Designing a nanobody against a UspA domain-containing protein

Target, a UspA domain-containing protein from Pasteurellaceae: MTKQQSQKKKVQLNIANMHVLSQLTAAHKATMACARLGLTVLHVRLDGSVPTLEVQHNALTQKWLDTDKAFVYSHMHDATEQLISTAQRMLASCRIIFSFPRSETIH

Starting nanobody, numbered sequentially along the chain: QVQLVESGGGLVQSGDSLRLSCTASGRSISLFEMGWYRQAPGKRRELVADILEDGDTNYADSVKGRFTISRDNTKDTVYLQMNSLKPEDTAVYYCNALNYRTLEDYWGKGTQVTVSS

Predicted starting complex, target first:
């Protein structure tokens, strides 16, 4: 009786939800790490192999760029025609991204 | 002010192991993100591994599974255990310390690692 009920609960947690549960755990740890480092988390996304946390760009994230701990992977223009760069690094097994404006260089 | 001194570099053969040490003086490293970088001749310096003050680690893909970074805050020392060395690992290895609160960073002078076939 008790073993049968325990097995029924395990079956209902199915394999498809295991990925999401794992990502929520990782995102929680990464959010706590961001808080400790003085980073503000703006968004969390769970649509990849690991969570992606977008944080507000600040002096620490700039220092990560300057010391090659983070790298720019995307450039785009926003609705105001400003060039926006997005960079990433890993923290607590999650992908941390941050965006910042850049001055355009004359070609 | 922090001074970083690397040691443990040398000439080894492919498949060998080597352990690098980086000892800090001047301040405790307990508030520092520590990292190992390497630069081969004619190439850009690259991050090999880093370790945050809470022990969280990151590795370059090229060294995952072979290299291990660790820290001992009581000795103000960070280590890089390098196993299964390849000729492609030949470089000058640099220690870096970043204080995430003050944003000051410091670099060692580097130690040469040479891996022959």
């Amino acid at each position: 009786m008790t073993k049968q009920q325990s097995q029924k609960k395990k079956v209902q947690l199915n394999i498809a939800n295991m990925h999401v549960l794992s990502q929520l755990t990782a995102a929680h740890k990464a959010t706590m790490a961001c808080a400790r480092l003085g980073l503000t988390v703006l968004h969390v996304r769970l649509d990849g192999s690991v969570p992606t946390l977008e944080v507000q760009h600040n002096a620490l994230t700039q220092k990560w760029l300057d010391t090659d701990k983070a790298f720019v992977y995307s450039h785009m223009h926003d609705a105001t025609e400003q060039l926006i760069s997005t960079a990433q690094r890993m923290l607590a097994s999650c992908r941390i991204i941050f965006s910042f404006p850049r001055s355009e260089t004359i070609h | 002010q922090v001074q970083l001194v690397e040691s443990g570099g040398g000439l080894v053969q492919s498949g060998d192991s080597l352990r690098l040490s980086c000892t800090a003086s001047g301040r405790s490293i307990s508030l520092f993100e520590m990292g190992w970088y390497r630069q081969a001749p004619g190439k850009r310096r690259e991050l090999v591994a880093d370790i945050l003050e809470d022990g969280d680690t990151n590795y370059a893909d090229s060294v995952k599974g072979r290299f291990t970074i660790s820290r001992d805050n009581t000795k103000d020392t960070v280590y890089l255990q390098m196993n299964s060395l390849k000729p492609e690992d030949t470089a000058v290895y640099y220690c870096n310390a970043l204080n995430y609160r003050t944003l000051e960073d410091y670099w060692g002078k580097g130690t040469q690692v040479t891996v022959s076939s």

All structures and outcomes here were computed rather than measured, so every statement about binding is a prediction.

1. N58T+L103F made the modelled interaction much weaker, and the starting design remained the parent. In the binder, Asn58 of CDR2 had hydrogen-bonded to the backbone of target Met90, while Leu103 of CDR3 had rested on target Ala59 and Leu60. The variant could not be placed reliably on the target, and neither change could be singled out.

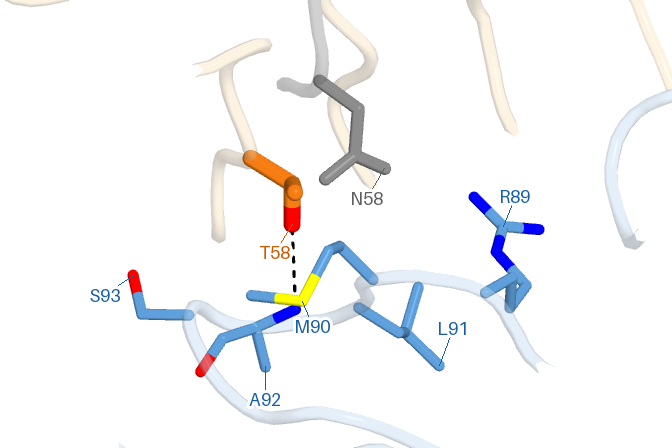
N58T beside target Arg89 to Ser93, with the old side chain gray, the new one orange and target residues blue. Here and below, any dashes link polar atoms that lie close in one sampled model; a bond that most other predictions lack is treated as absent in the text.

2. D50E, in CDR2, was disfavored by the calculation. The longer acid kept the salt bridge to target Arg89, but binder Tyr37 lost its hold on target Thr67, and binder Glu33 stopped packing against target Lys69. New contacts formed elsewhere, so the extra methylene may have nudged the interface into a poorer arrangement.

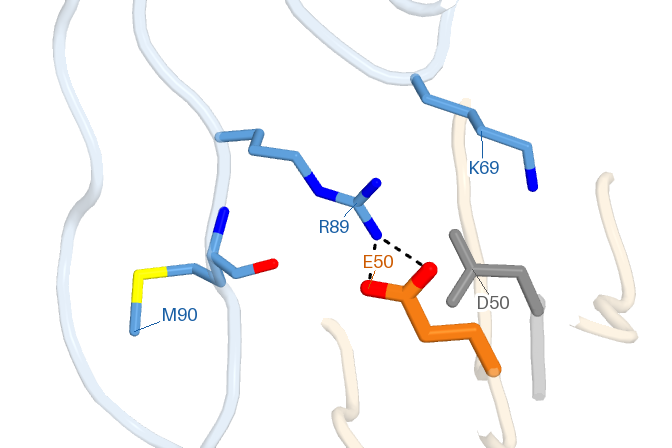
D50E with target Lys69, Arg89 and Met90.

3. N58D left the modelled interaction about as strong as before and was not kept. Aspartate still lay against target Met90 but, lacking the amide's donor group, made no hydrogen bond to its backbone. Gains elsewhere, including a salt bridge from binder Asp56 to target Lys29, may have offset the loss.

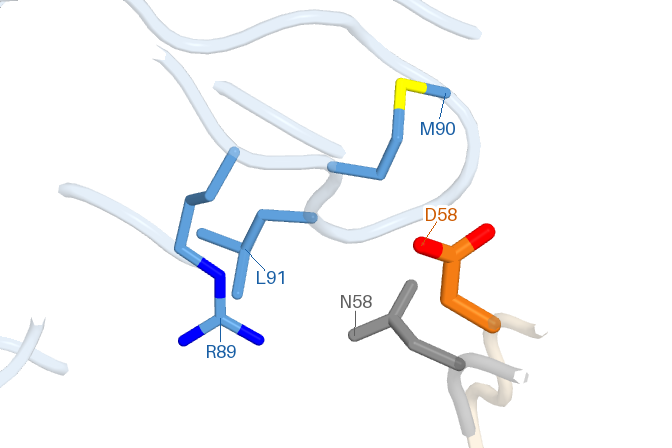
N58D with target Arg89, Met90 and Leu91.

4. With E33D+E104Q, the modelled interaction got weaker. Glu33 in the binder's CDR1 had packed against target Lys69 and paired with target Arg89; the shorter aspartate only grazed Lys69, which also lost its hydrogen bonds to binder Tyr37 and Asn96. Binder position 104 made no lasting contact in either form, so lost reach at 33 was the likelier cause.

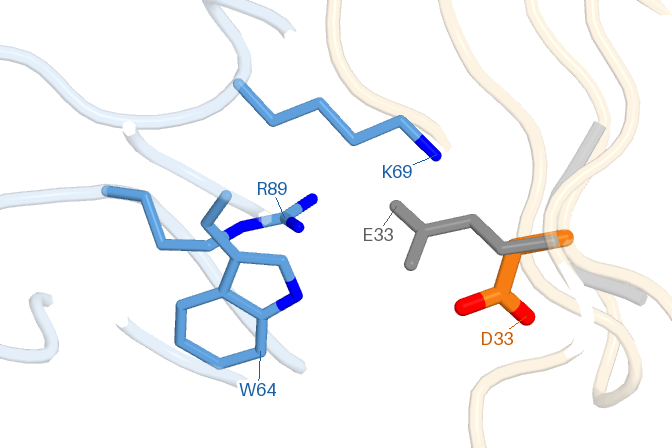
E33D with target Trp64, Lys69 and Arg89.

5. E53D+L103V strengthened the modelled interaction, and this variant became the parent. Binder Asp53 kept the salt bridge that glutamate had made with target Arg36. Binder Val103 stayed on the target helix at Ala59 and Leu60, and packed against Lys63 in place of a backbone hydrogen bond to it. A compact nonpolar side chain may suit that surface, though either change could have supplied the gain.

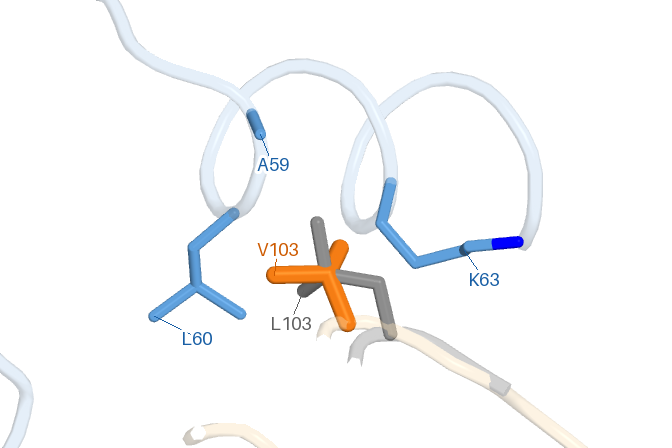
L103V with target Ala59, Leu60 and Lys63.

6. E33I+L98F was strongly disfavored by the calculation. In the new parent, binder Glu33 hydrogen-bonded to target Trp64 and formed salt bridges with Lys69 and Arg89, none of which isoleucine can do. Leu98 in the binder's CDR3 lay against target Lys63, where a ring might have been too bulky. No dependable complex emerged to test either idea.

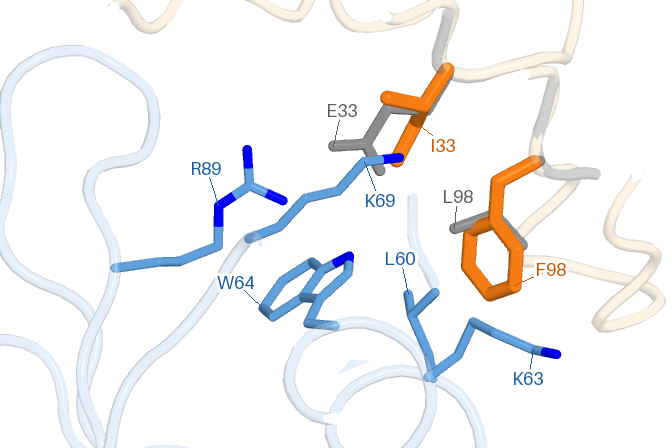
E33I+L98F laid onto the parent's pose, with target Leu60, Lys63, Trp64, Lys69 and Arg89.

7. After Y100R+V103N, the modelled interaction was far weaker, with no trustworthy binding geometry. In the parent's CDR3, Tyr100 covered target Leu37 and Leu60, and Val103 sat on the same helical surface around Leu60. Putting a charge and a polar amide over this greasy patch probably suited it poorly.

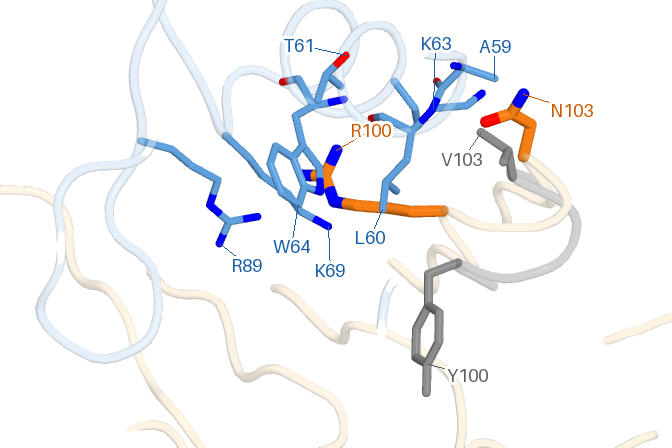
Y100R+V103N overlaid on the parent's pose, near target Ala59, Leu60, Lys63 and Trp64.

8. L98I+D105N greatly weakened the modelled interaction. Binder Ile98 kept leucine's contact with target Lys63 and also reached Lys69. Binder Asn105, in CDR3, still touched Lys63, but the neutral amide could not keep aspartate's salt bridge. That lost charge pair was the more visible explanation, although the two changes were not separated.

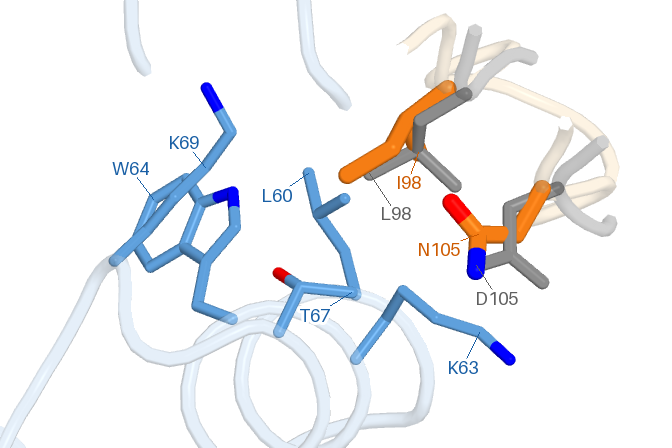
L98I+D105N with target Leu60, Lys63, Trp64, Thr67 and Lys69.

9. N58D+V103F was disfavored by the calculation. Binder Asp58 lay against target Met90 without the backbone hydrogen bond, and binder Phe103 traded valine's packing on target Lys63 for a backbone hydrogen bond. Because N58D alone had made little difference to the earlier parent in round 3, suspicion fell mainly on the phenylalanine.

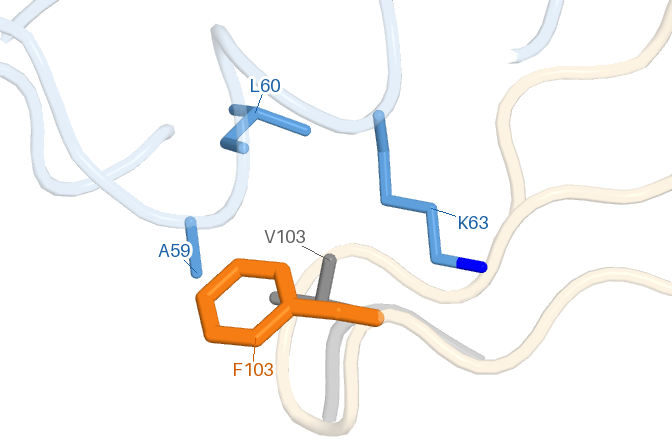
V103F with target Ala59, Leu60 and Lys63.

10. V103F+D105E gave a much weaker modelled interaction. Binder Phe103 touched the same target residues as valine had, while binder Glu105 kept the salt bridge to target Lys63 but no longer packed against it. These modest differences did not fully explain so large a drop.

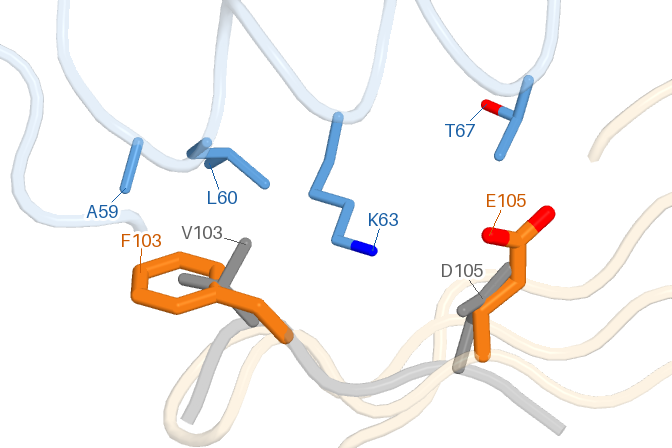
V103F+D105E with target Ala59, Leu60, Lys63 and Thr67.

11. For E33D+V103F, the modelled interaction got far weaker, and the nanobody's placement was uncertain. The pair shortened the binder acid that had reached target Trp64, Lys69 and Arg89, and enlarged the side chain facing target Ala59 and Leu60. Both changes had appeared in disfavored pairs before, but never alone.

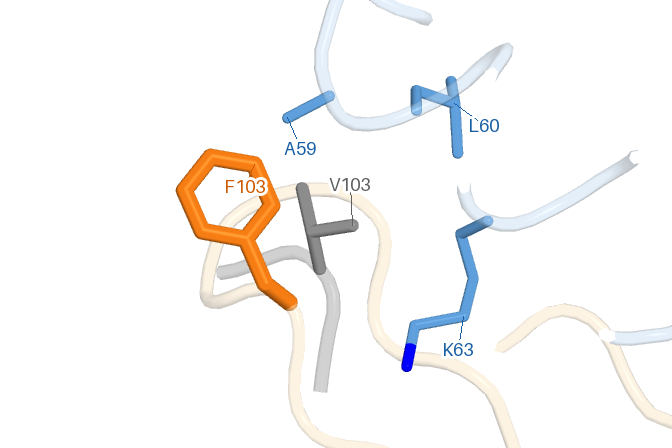
V103F superimposed on the parent's pose, with target Ala59, Leu60 and Lys63.

12. L98W+D105E was heavily disfavored by the calculation. Binder Leu98 and Asp105 had both pressed against target Lys63, with the aspartate also pairing with its charge. Enlarging both may have crowded the lysine, but the variant yielded no reliable structure from which to read new contacts.

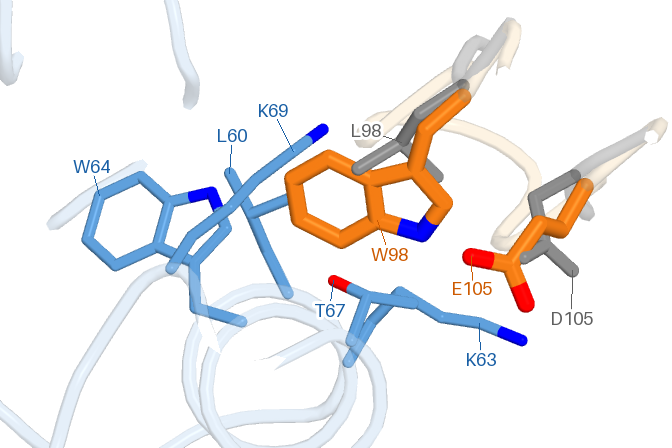
L98W+D105E laid onto the parent's pose, around target Leu60, Lys63, Trp64, Thr67 and Lys69.

13. E33D+D53E weakened the modelled interaction sharply, leaving the binding mode unresolved. The second change merely restored the binder glutamate that had paired with target Arg36 in the starting design. The shortened acid at 33, where glutamate had bridged target Lys69 and Arg89, was therefore the more plausible problem, in line with rounds 4 and 11.

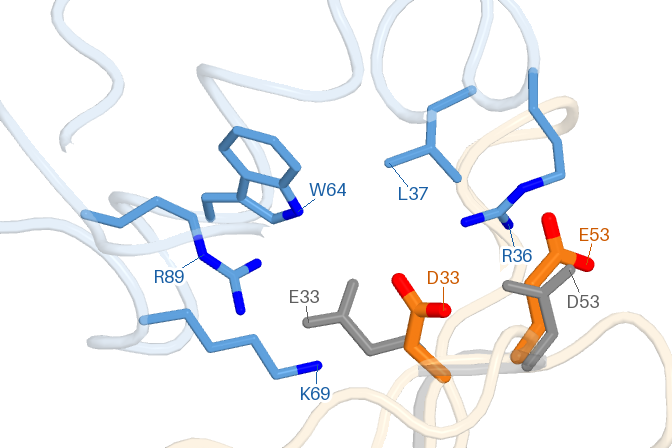
E33D+D53E overlaid on the parent's pose, with target Arg36, Leu37, Trp64, Lys69 and Arg89.

14. D105W made the modelled interaction much weaker. The binder's tryptophan lay against target Lys63 and also reached Thr67, but the salt bridge to Lys63 was gone. This single change showed that position 105 mattered in its own right, and suggested that added surface could not replace a small, well-placed acid.

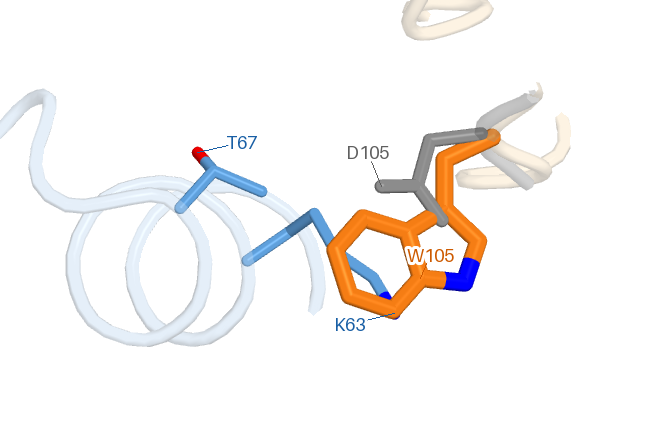
D105W with target Lys63 and Thr67.

15. N96R+D105Y was strongly disfavored by the calculation, which found no convincing way to seat the variant. Asn96 in the binder's CDR3 had only brushed target Lys69, and arginine would bring a positive charge near that lysine. Tyrosine at 105 also removed the acid paired with target Lys63, so both changes probably worsened the charge match.

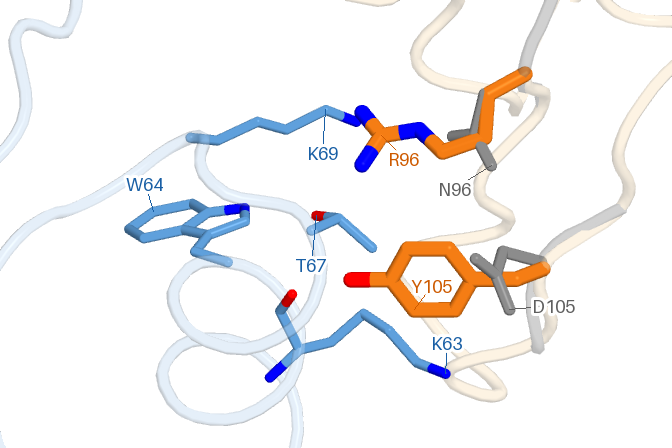
N96R+D105Y superimposed on the parent's pose, with target Lys63, Trp64, Thr67 and Lys69.

16. With L52V+Y100N, the modelled interaction became weaker. Leu52 in the binder's CDR2 had packed against Leu91 on a target strand, which valine scarcely reached. Binder Asn100 still touched target Leu37 and Leu60, but with a small polar group in place of a ring. Both changes probably buried less nonpolar surface.

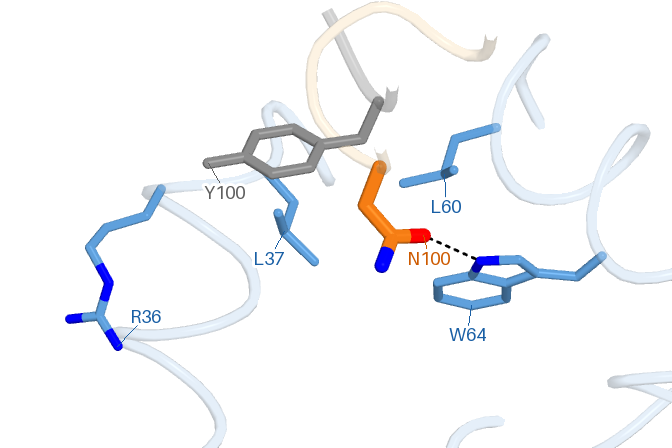
Y100N with target Arg36, Leu37, Leu60 and Trp64.

17. L52F+D54G was favored by the calculation and became the parent. Where leucine had met only target Leu91, binder Phe52 spanned Leu37, Arg89 and Leu91. Binder Gly54 gave up a salt bridge to target Arg36, and binder Asp56 exchanged its hydrogen bond to the backbone of target Ala92 for packing on Leu91 and Ala92. The ring's broader coverage plausibly outweighed these losses, though glycine may also have helped the loop settle.

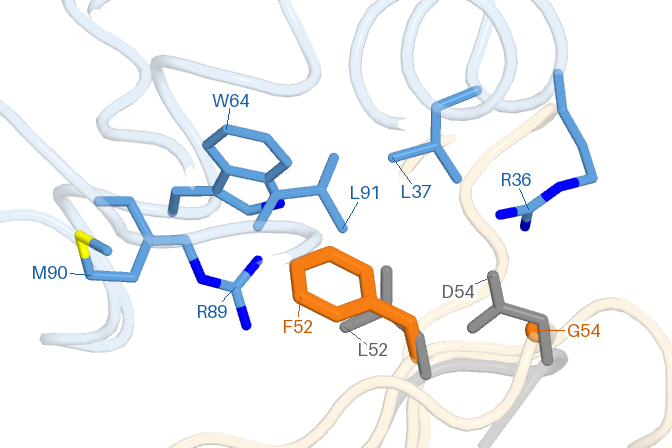
L52F+D54G with target Arg36, Leu37, Trp64 and Arg89 to Leu91.

18. Y100F made the modelled interaction stronger and was carried forward. The binder's ring still covered target Leu37 and Leu60, and binder Leu98 now reached Leu60 too. Since only a hydroxyl was removed, this leucine patch appeared to prefer a wholly nonpolar ring, consistent with the poorer results for variants carrying arginine or asparagine here.

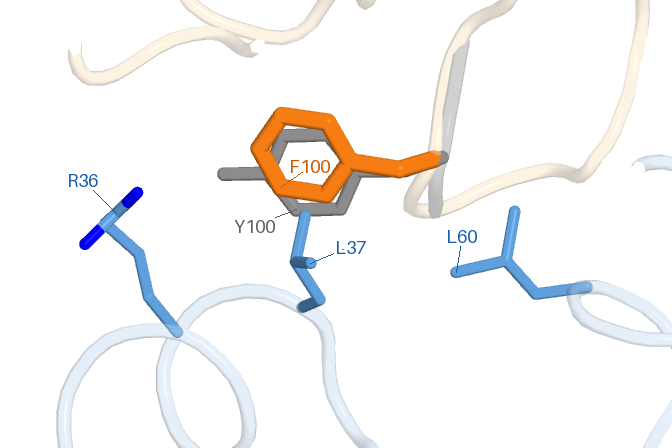
Y100F with target Arg36, Leu37 and Leu60.

The best design came from round 18 and carried L52F+E53D+D54G+Y100F+L103V. Its modelled interaction was far stronger than that of the starting nanobody, and its interface was predicted with confidence.

Best design: QVQLVESGGGLVQSGDSLRLSCTASGRSISLFEMGWYRQAPGKRRELVADIFDGGDTNYADSVKGRFTISRDNTKDTVYLQMNSLKPEDTAVYYCNALNFRTVEDYWGKGTQVTVSS

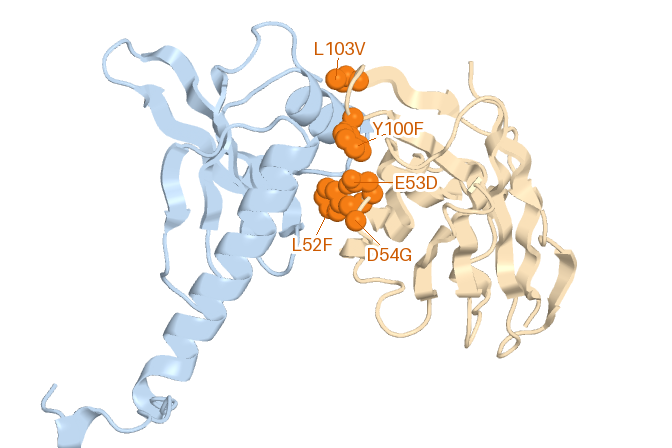
The whole final complex, with the target pale blue, the binder pale orange and side chains that differ from the start as orange spheres.

Against this target, the predictions favored acids of the right length facing its basic residues. Binder Glu33 reached target Lys69, Arg89 and Trp64, while binder Asp50, Asp53, Asp56 and Asp105 paired with target Arg89, Arg36, Lys29 and Lys63, respectively. The long acid appeared to suit position 33 and the short one positions 50 and 105, whereas the acid at 54 was dispensable alongside Phe52.

They also favored nonpolar side chains over the target's leucines: binder Phe52 on target Leu37 and Leu91, binder Phe100 on Leu37 and Leu60, and binder Leu98 and the compact Val103 along the target helix at Leu60 and Lys63. Binder Tyr37 and Asn58 supplied hydrogen bonds to the target backbone at Thr67 and Met90.

The predictions argued against removing or resizing the acids at binder positions 33 and 105, lengthening Asp50, placing polar side chains at 100 or 103, putting rings at 98 or 103, shrinking 52, and adding positive charge at 96. Of these warnings, only those against D50E and D105W rested on single changes; the others came from pairs and were less certain.